The target was a predicted NTP pyrophosphohydrolase from Rikenellaceae.

Target sequence: MRKVYYLDNVVAFGTSQECASLSAPAEASWLVIDAGALDAGAGIMLGLTNLQRIFETAKSVAFVSPTQEDADRFFAEFASQFVPIEAGGGLVASPRGEVLMIFRNGRWDLPKGKLEPGEEIAQCAVREVEEECGIAGLELGKLLTRTYHLYELRGKWILKRTTWYAMANDGAGELVPQAEEGITDIRWIAPDNLHFYVENTYPTIREVFAAAKKG

Starting minibinder sequence: REIPEKLRELLFFALSLFRFDPEGPDITVVEFDGDGNVLRYTVIDNDKKAIKFTINDDGTIRVKIVEL

Folding the sequences together gives this model.
């Protein structure tokens, strides 16, 4: 199931089986739309404008398709209306189970950044962690998940897909915030304290932590 | 009986997205529980398509589009 985040809202694209286990966020309910009878091109007609109208009614919306192929097609049609950006990021752990987090724009976040021309996404993820945190000696681990979010930049609507990897680091090096990226603090977060930081983060980042737990 | 306000925006969305008749639907059926709360809300478009809204106990709203 693909979840696309937009401000406080989420739109999901999946199958009946995937959506049967949806649980509402605390005090919020899902609007579930069975998309099985949709014509070709319905994902294009959905668009941001219609989605914003739906979000006035429900903060969480799921489109349910009969098959994964139909769900993928509907998502691809929806996504085709936006400027695509690929990004890579890392969930970095120390041998003591500490997690590397950055503080940016008033929230705790994971290090990530945009894919460069000619770069593979795994290389991008490592490079961005090294650049944003001023560290070296990262060990690349498994792919954790991919997250999607919509935002507006200079009159264009961007759908950013971030590919997230597990990473390891010895935790011994000095942390150097990349100030030109708006990063004002970086910390190794001890496991006992992690929940305080996860509470002050983005929904996409909470999905990365959830994917790591399944691990 | 009038469509609950919350469901009016969903109806407008469904008419535009699922290509229902722009002149609007012919028939509206509302089902209530024993306490008077809406359980189900069905809109039929000129005997062509139906939009079924089901309100679950957890507050989740399910919309199903069917060909007639």
């Amino acid at each position: 199931m693909r979840k696309v985040y937009y401000l406080d809202n989420v739109v999901a694209f999946g199958t009946s089986q995937e959506c049967a286990s949806l649980s509402a966020p605390a005090e919020a309910s899902w609007l579930v739309i069975d998309a099985g009878a949709l014509d070709a091109g319905a994902g294009i007609m959905l668009g941001l404008t219609n989605l914003q109208r739906i979000f006035e009614t429900a903060k969480s919306v799921a489109f349910v398709s009969p098959t994964q192929e139909d769900a993928d097609r509907f998502f691809a049609e929806f996504a085709s209306q936006f400027v695509p950006i690929e990004a890579g990021g890392g969930l970095v752990a120390s041998p003591r189970g500490e997690v590397l987090m950055i503080f940016r724009n008033g929230r705790w976040d994971l290090p990530k950044g945009k894919l460069e021309p000619g770069e593979e996404i795994a290389q991008c993820a490592v490079r961005e962690v090294e650049e944003e945190c001023g560290i070296a000696g990262l060990e690349l681990g498994k792919l954790l998940t991919r997250t999607y979010h919509l935002y507006e930049l200079r009159g264009k609507w961007i759908l950013k897909r971030t590919t997230w990897y597990a990473m390891a680091n010895d935790g011994a090096g000095e942390l150097v915030p990349q100030a030109e990226e708006g990063i004002t603090d970086i910390r190794w977060i001890a496991p006992d304290n992690l929940h305080f930081y996860v509470e002050n983060t983005y929904p996409t980042i909470r999905e990365v932590f959830a994917a790591a737990k399944k691990g | 009986r009038e469509i609950p306000e919350k469901l009016r925006e969903l109806l407008f969305f469904a008419l535009s997205l699922f290509r229902f008749d722009p002149e609007g639907p012919d028939i509206t059926v509302v089902e209530f529980d024993g306490d008077g709360n809406v359980l189900r809300y069905t809109v039929i478009d000129n005997d062509k398509k139906a939009i079924k809204f089901t309100i679950n106990d957890d507050g989740t709203i399910r919309v199903k589009i069917v060909e007639l």

However plausible, the structures and binding effects described here were computed, not measured.

## Mutant 1: positions 16 and 62

Carrying the binder mutations Ser16→Met and Arg62→Tyr, the complex was predicted to be more stable than with the starting design. In helix 1, Ser16 had only grazed target Met45, whereas the longer methionine lay against target Asn50. In strand 4, tyrosine kept arginine's contact with target Val32, a nonpolar neighbour that may suit a ring better. Binder Leu10 also gained a contact with target Ile54. Neither mutation could be credited alone, and this mutant became the incumbent, the design to beat.

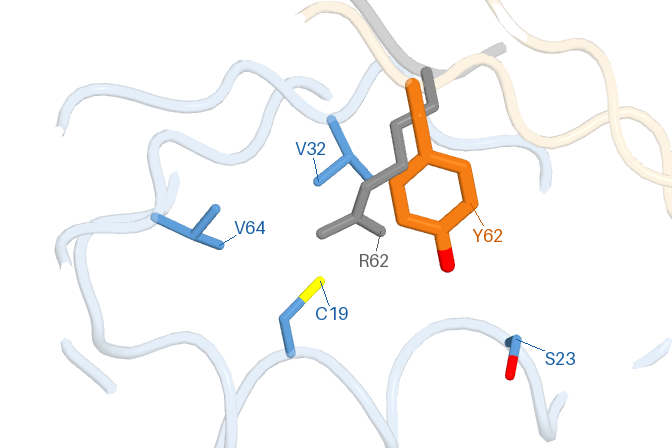
Arg62→Tyr, with the old side chain in gray, the new one in orange, and target Cys19, Ser23, Val32 and Val64 in blue. In every panel, a dashed line is a polar contact in that particular model; only those that persist from model to model count as bonds in the text.

## Mutant 2: position 63

Grafting Val63→Gln onto the incumbent greatly loosened its predicted grip. Val63 had packed against target Ile33 while forming backbone hydrogen bonds with target Val32 and Asp34, pairing strand with strand. The mutant could not be placed reliably, but polar glutamine probably suited this site less than a nonpolar, strand-favoring valine.

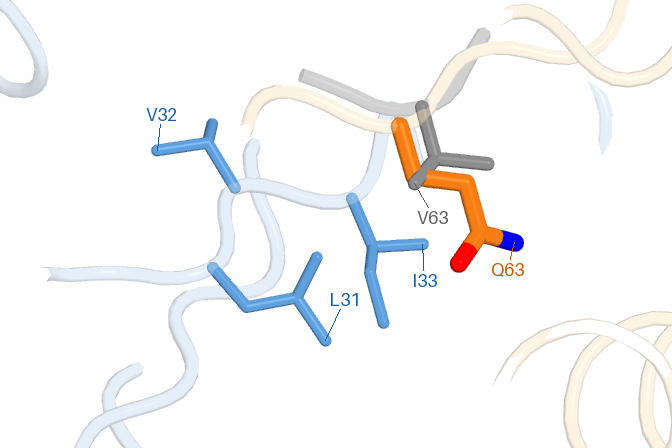
Val63→Gln beside target Leu31, Val32 and Ile33.

## Mutant 3: positions 18 and 61

Phe18→Val and Ile61→Leu were evaluated together, and this binder was predicted to bind far more weakly than the incumbent. Phe18 had covered target Ile33, Ala37 and Leu38. Ile61 had rested on target Leu31, its backbone paired with target Trp30 and Val32. No dependable pose emerged, and losing the ring, reshaping the strand residue or both could have been responsible.

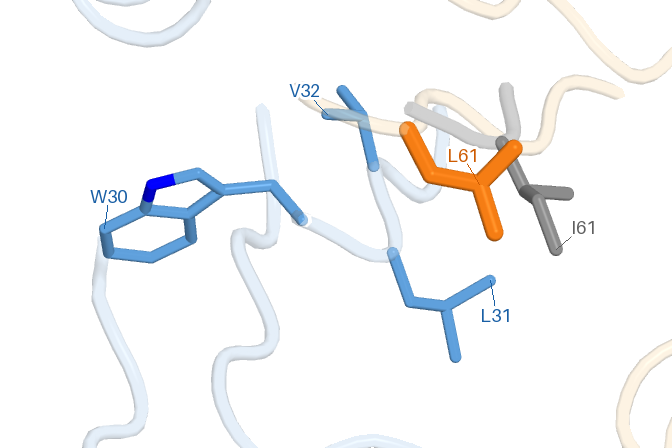
Ile61→Leu, laid onto the earlier design's pose, with target Trp30, Leu31 and Val32.

## Mutant 4: positions 10 and 17

Following Leu10→Lys and Leu17→Met, computed binding was reduced. Both helix leucines had met nonpolar target residues: Leu10 touched Leu31 and Ile54, and Leu17 touched Ile33, Leu38 and Phe63. A charge on that surface was a likely cost, although the new pose was uncertain and methionine's share unknown.

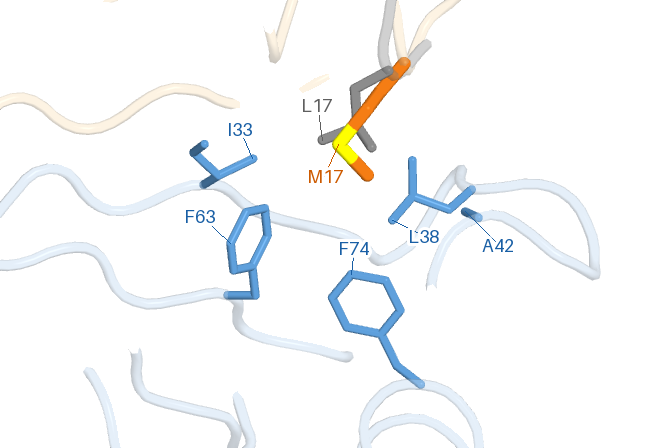
Leu17→Met among target Ile33, Leu38, Ala42, Phe63 and Phe74.

## Mutant 5: positions 18 and 58

In essence, Phe18→Val with Asp58→Leu pushed predicted binding downward. The binder's loop residue Asp58 had made no lasting target contact, so suspicion fell again on removing the ring from target Ile33, Ala37 and Leu38. There was no reliable structure to confirm this.

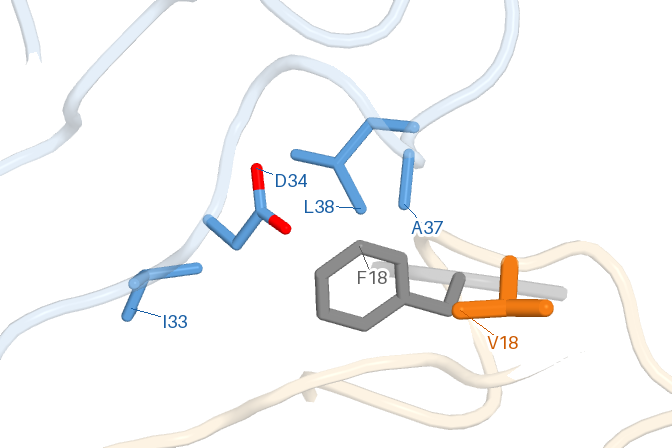
Phe18→Val near target Ile33, Asp34, Ala37 and Leu38.

## Mutant 6: position 61

Carrying Ile61→Val, the modelled complex appeared about as stable as the incumbent's. Valine preserved the backbone bonds to target Trp30 and Val32 and the packing against target Leu31, suggesting that isoleucine's extra carbon was dispensable. The incumbent kept Ile61.

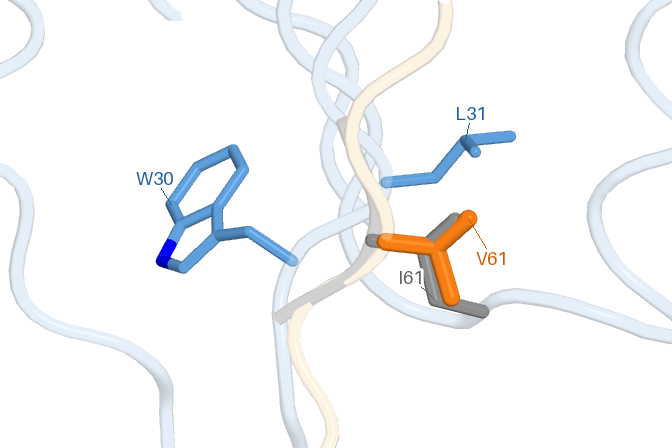
Ile61→Val beside target Trp30 and Leu31.

## Mutant 7: position 19

Grafting Arg19→Lys onto the incumbent left its predicted grip essentially unchanged. At this loop position, both residues formed a salt bridge with target Asp39 and touched target Met45, although lysine no longer packed against the aspartate. Either positive group seemed adequate, and arginine stayed.

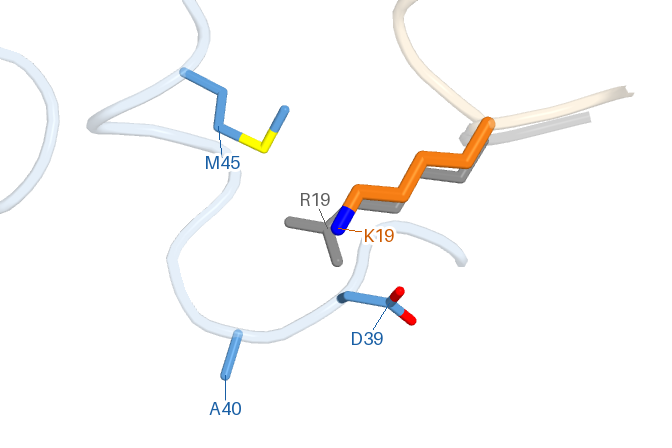
Arg19→Lys near target Asp39, Ala40 and Met45.

## Mutant 8: position 18

Phe18→Tyr was evaluated, and this binder was predicted to bind more strongly than the incumbent. The ring still lay on target Ala37 and Leu38 and, now bearing a hydroxyl, formed a hydrogen bond to the backbone of target Asp34. That bond plausibly outweighed two losses: the ring's contact with target Ile33 and a backbone hydrogen bond from binder Gly59 to target Ser29. Tyr18 was carried forward.

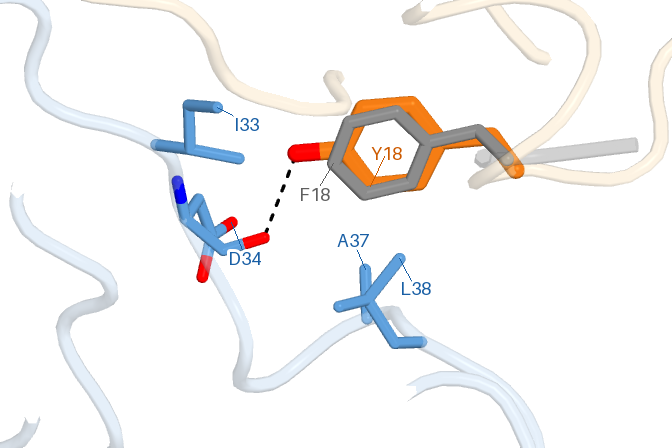
Phe18→Tyr with target Ile33, Asp34, Ala37 and Leu38.

## Mutant 9: position 18

Following Tyr18→Ile, predicted binding was sharply reduced. Isoleucine had no hydroxyl to offer target Asp34 and probably could not cover target Ala37 and Leu38 as a ring did. Its pose was unresolved, but the result agreed with both mutants that had valine here.

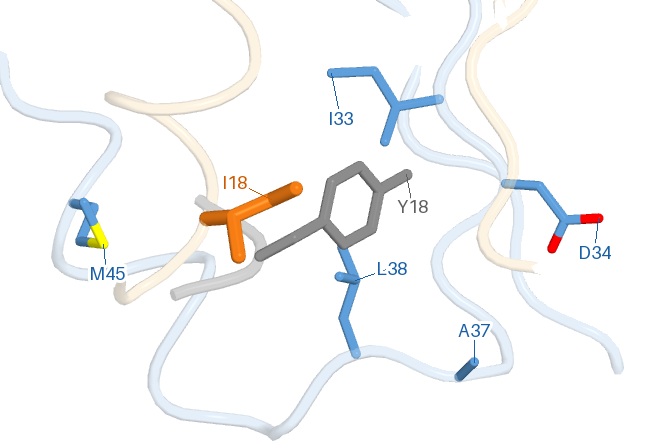
Tyr18→Ile with target Ile33, Asp34, Ala37, Leu38 and Met45.

## Mutant 10: positions 17 and 65

Together, Leu17→Lys and Ile65→Arg pushed computed binding steeply downward. Leu17 had contacted target Ile33 and Phe63, and Ile65, in strand 4, target Ala37. No trustworthy pose was found. Both mutations brought charge to nonpolar contacts, and either could have done the damage.

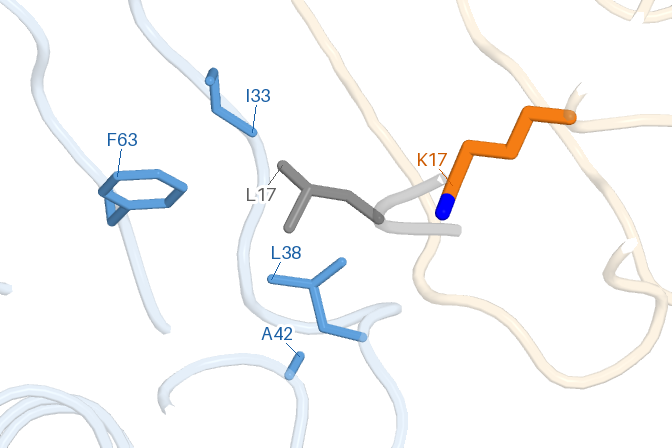
Leu17→Lys, laid onto the earlier design's pose, with target Ile33, Leu38, Ala42 and Phe63.

## Mutant 11: position 65

Carrying Ile65→Met, the complex was predicted to be more stable than the incumbent's. Both side chains rested on target Ala37, so the contacts did not explain the gain, though flexible methionine may have fitted more comfortably. Met65 was adopted.

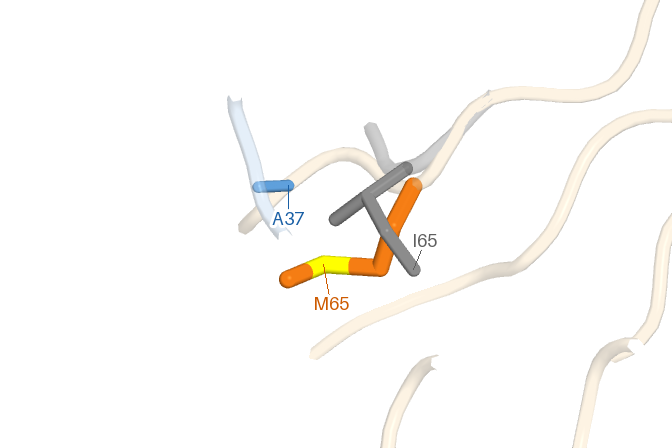
Ile65→Met beside target Ala37.

## Mutant 12: position 63

Grafting Val63→Lys onto the incumbent severely loosened its modelled grip. Valine's pairing with target Val32 and Asp34 gave way to an uncertain pose. As with glutamine, a long side chain with a polar end seemed ill suited to lie against target Ile33.

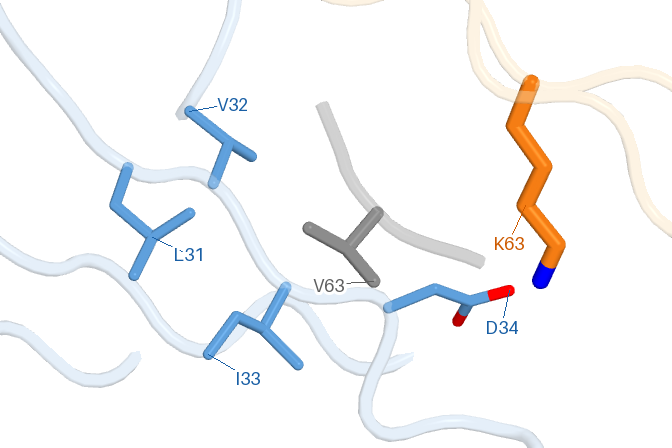
Val63→Lys, laid onto the earlier design's pose, with target Leu31, Val32, Ile33 and Asp34.

## Mutant 13: positions 12 and 48

Phe12→Tyr and Lys48→Gly were evaluated, and this binder was expected to bind about as strongly as the incumbent. Neither position, in helix 1 and strand 3 respectively, steadily touched the target in the incumbent or the mutant, which probably explained the tolerance. Neither mutation was kept.

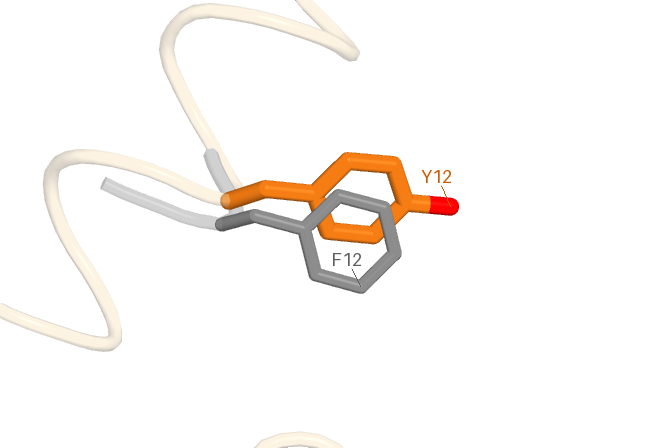
Phe12→Tyr, with no target residue near enough to be drawn.

## Mutant 14: positions 13 and 17

Following Phe13→Met and Leu17→Arg, computed binding was greatly reduced. Phe13 had spanned target Ile33, Leu46, Asn50 and Ile54, while Leu17 lay on target Ile33 and Phe63. The mutant's placement was unreliable, and loss of the broad ring could not be separated from the arrival of a charge at a nonpolar patch.

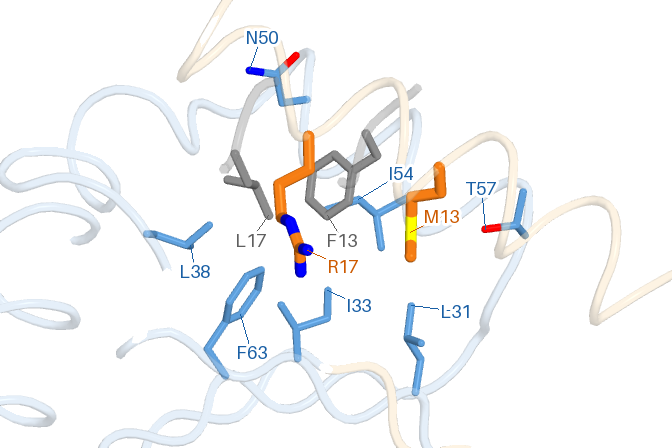
Phe13→Met and Leu17→Arg among target Leu31, Ile33, Leu38, Asn50, Ile54, Thr57 and Phe63.

## Mutant 15: positions 3 and 10

In short, Ile3→Leu with Leu10→Ile pushed predicted binding upward. Loop position 3 had no persistent target contact in either form, while Ile10 kept leucine's contact with target Leu31 and added target Thr57. Binder Phe13 also reached target Leu31, and binder Thr60 gained a hydrogen bond to the backbone of target Trp30. The interface may have settled more snugly, though neither mutation was tested alone. Both entered the incumbent.

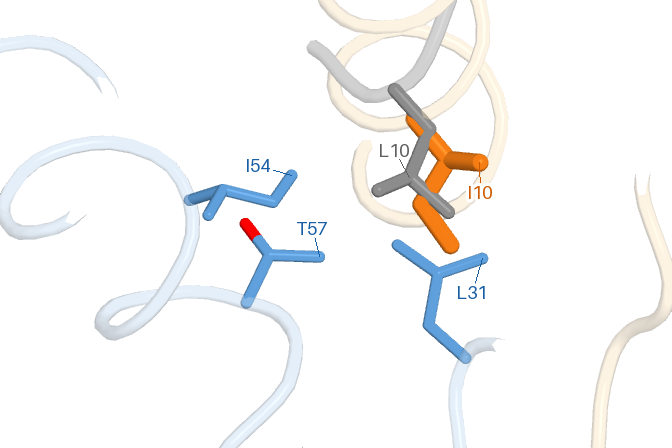
Leu10→Ile near target Leu31, Ile54 and Thr57.

## Mutant 16: position 19

Carrying Arg19→Lys on this newer background, the modelled complex appeared about as stable as the incumbent's. Lysine reproduced both the packing and the salt bridge with target Asp39, again suggesting that either cation would serve. Arg19 remained.

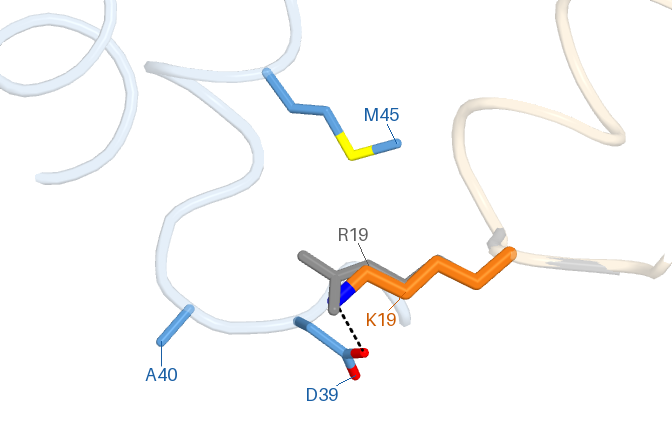
Arg19→Lys beside target Asp39, Ala40 and Met45.

## Mutant 17: position 6

Grafting Lys6→Arg onto the incumbent left its predicted grip much the same. Both long, basic side chains leaned from helix 1 onto target Thr57, and arginine added no new partner. Lys6 was retained.

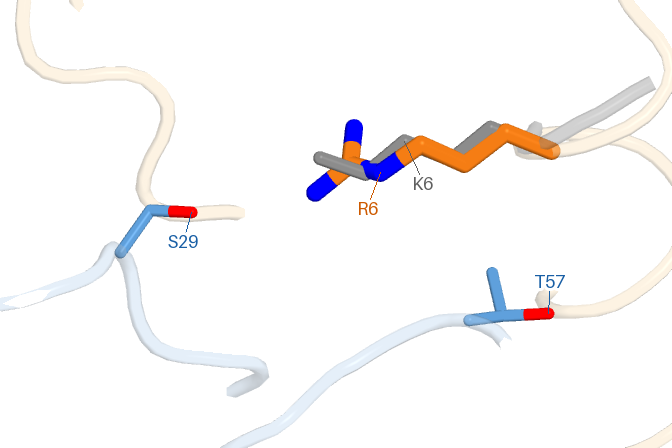
Lys6→Arg near target Ser29 and Thr57.

## The final design

The best design overall was mutant 15, which combined Ile3→Leu, Leu10→Ile, Ser16→Met, Phe18→Tyr, Arg62→Tyr and Ile65→Met. It was predicted to bind far better than the starting design, with a confidently modelled interface.

Final sequence: RELPEKLREILFFALMLYRFDPEGPDITVVEFDGDGNVLRYTVIDNDKKAIKFTINDDGTIYVKMVEL

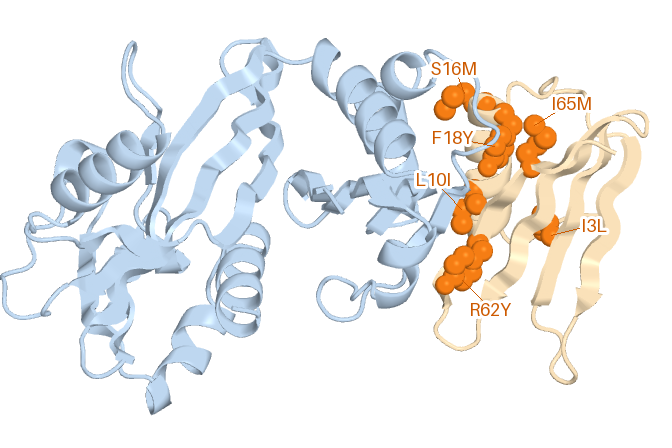
The whole final complex, with the target in pale blue, the binder in pale orange and the side chains that differ from the start as orange spheres.

## What the target wanted

The predictions favored a binder strand paired with the target's backbone from Trp30 to Asp34. On that strand they favored nonpolar, β-branched residues, isoleucine or valine at 61 and valine at 63, along with methionine at 65 against target Ala37.

They also favored a hydrophobic helix face, with binder Ile10, Phe13 and Leu17 covering the patch around target Leu31, Ile33, Ile54 and Phe63. Binder position 18 did best with an aromatic ring, especially a tyrosine bonded to the backbone of target Asp34, and position 19 accepted arginine or lysine opposite target Asp39. Binder Met16 and Tyr62 were supported only as a pair, as were Leu3 and Ile10.

The predictions argued against long polar side chains at binder position 63 and branched aliphatic ones at 18. Less certainly, since the evidence came from double mutants, they also argued against positive charge at 10, 17 or 65 and against giving up the ring at 13.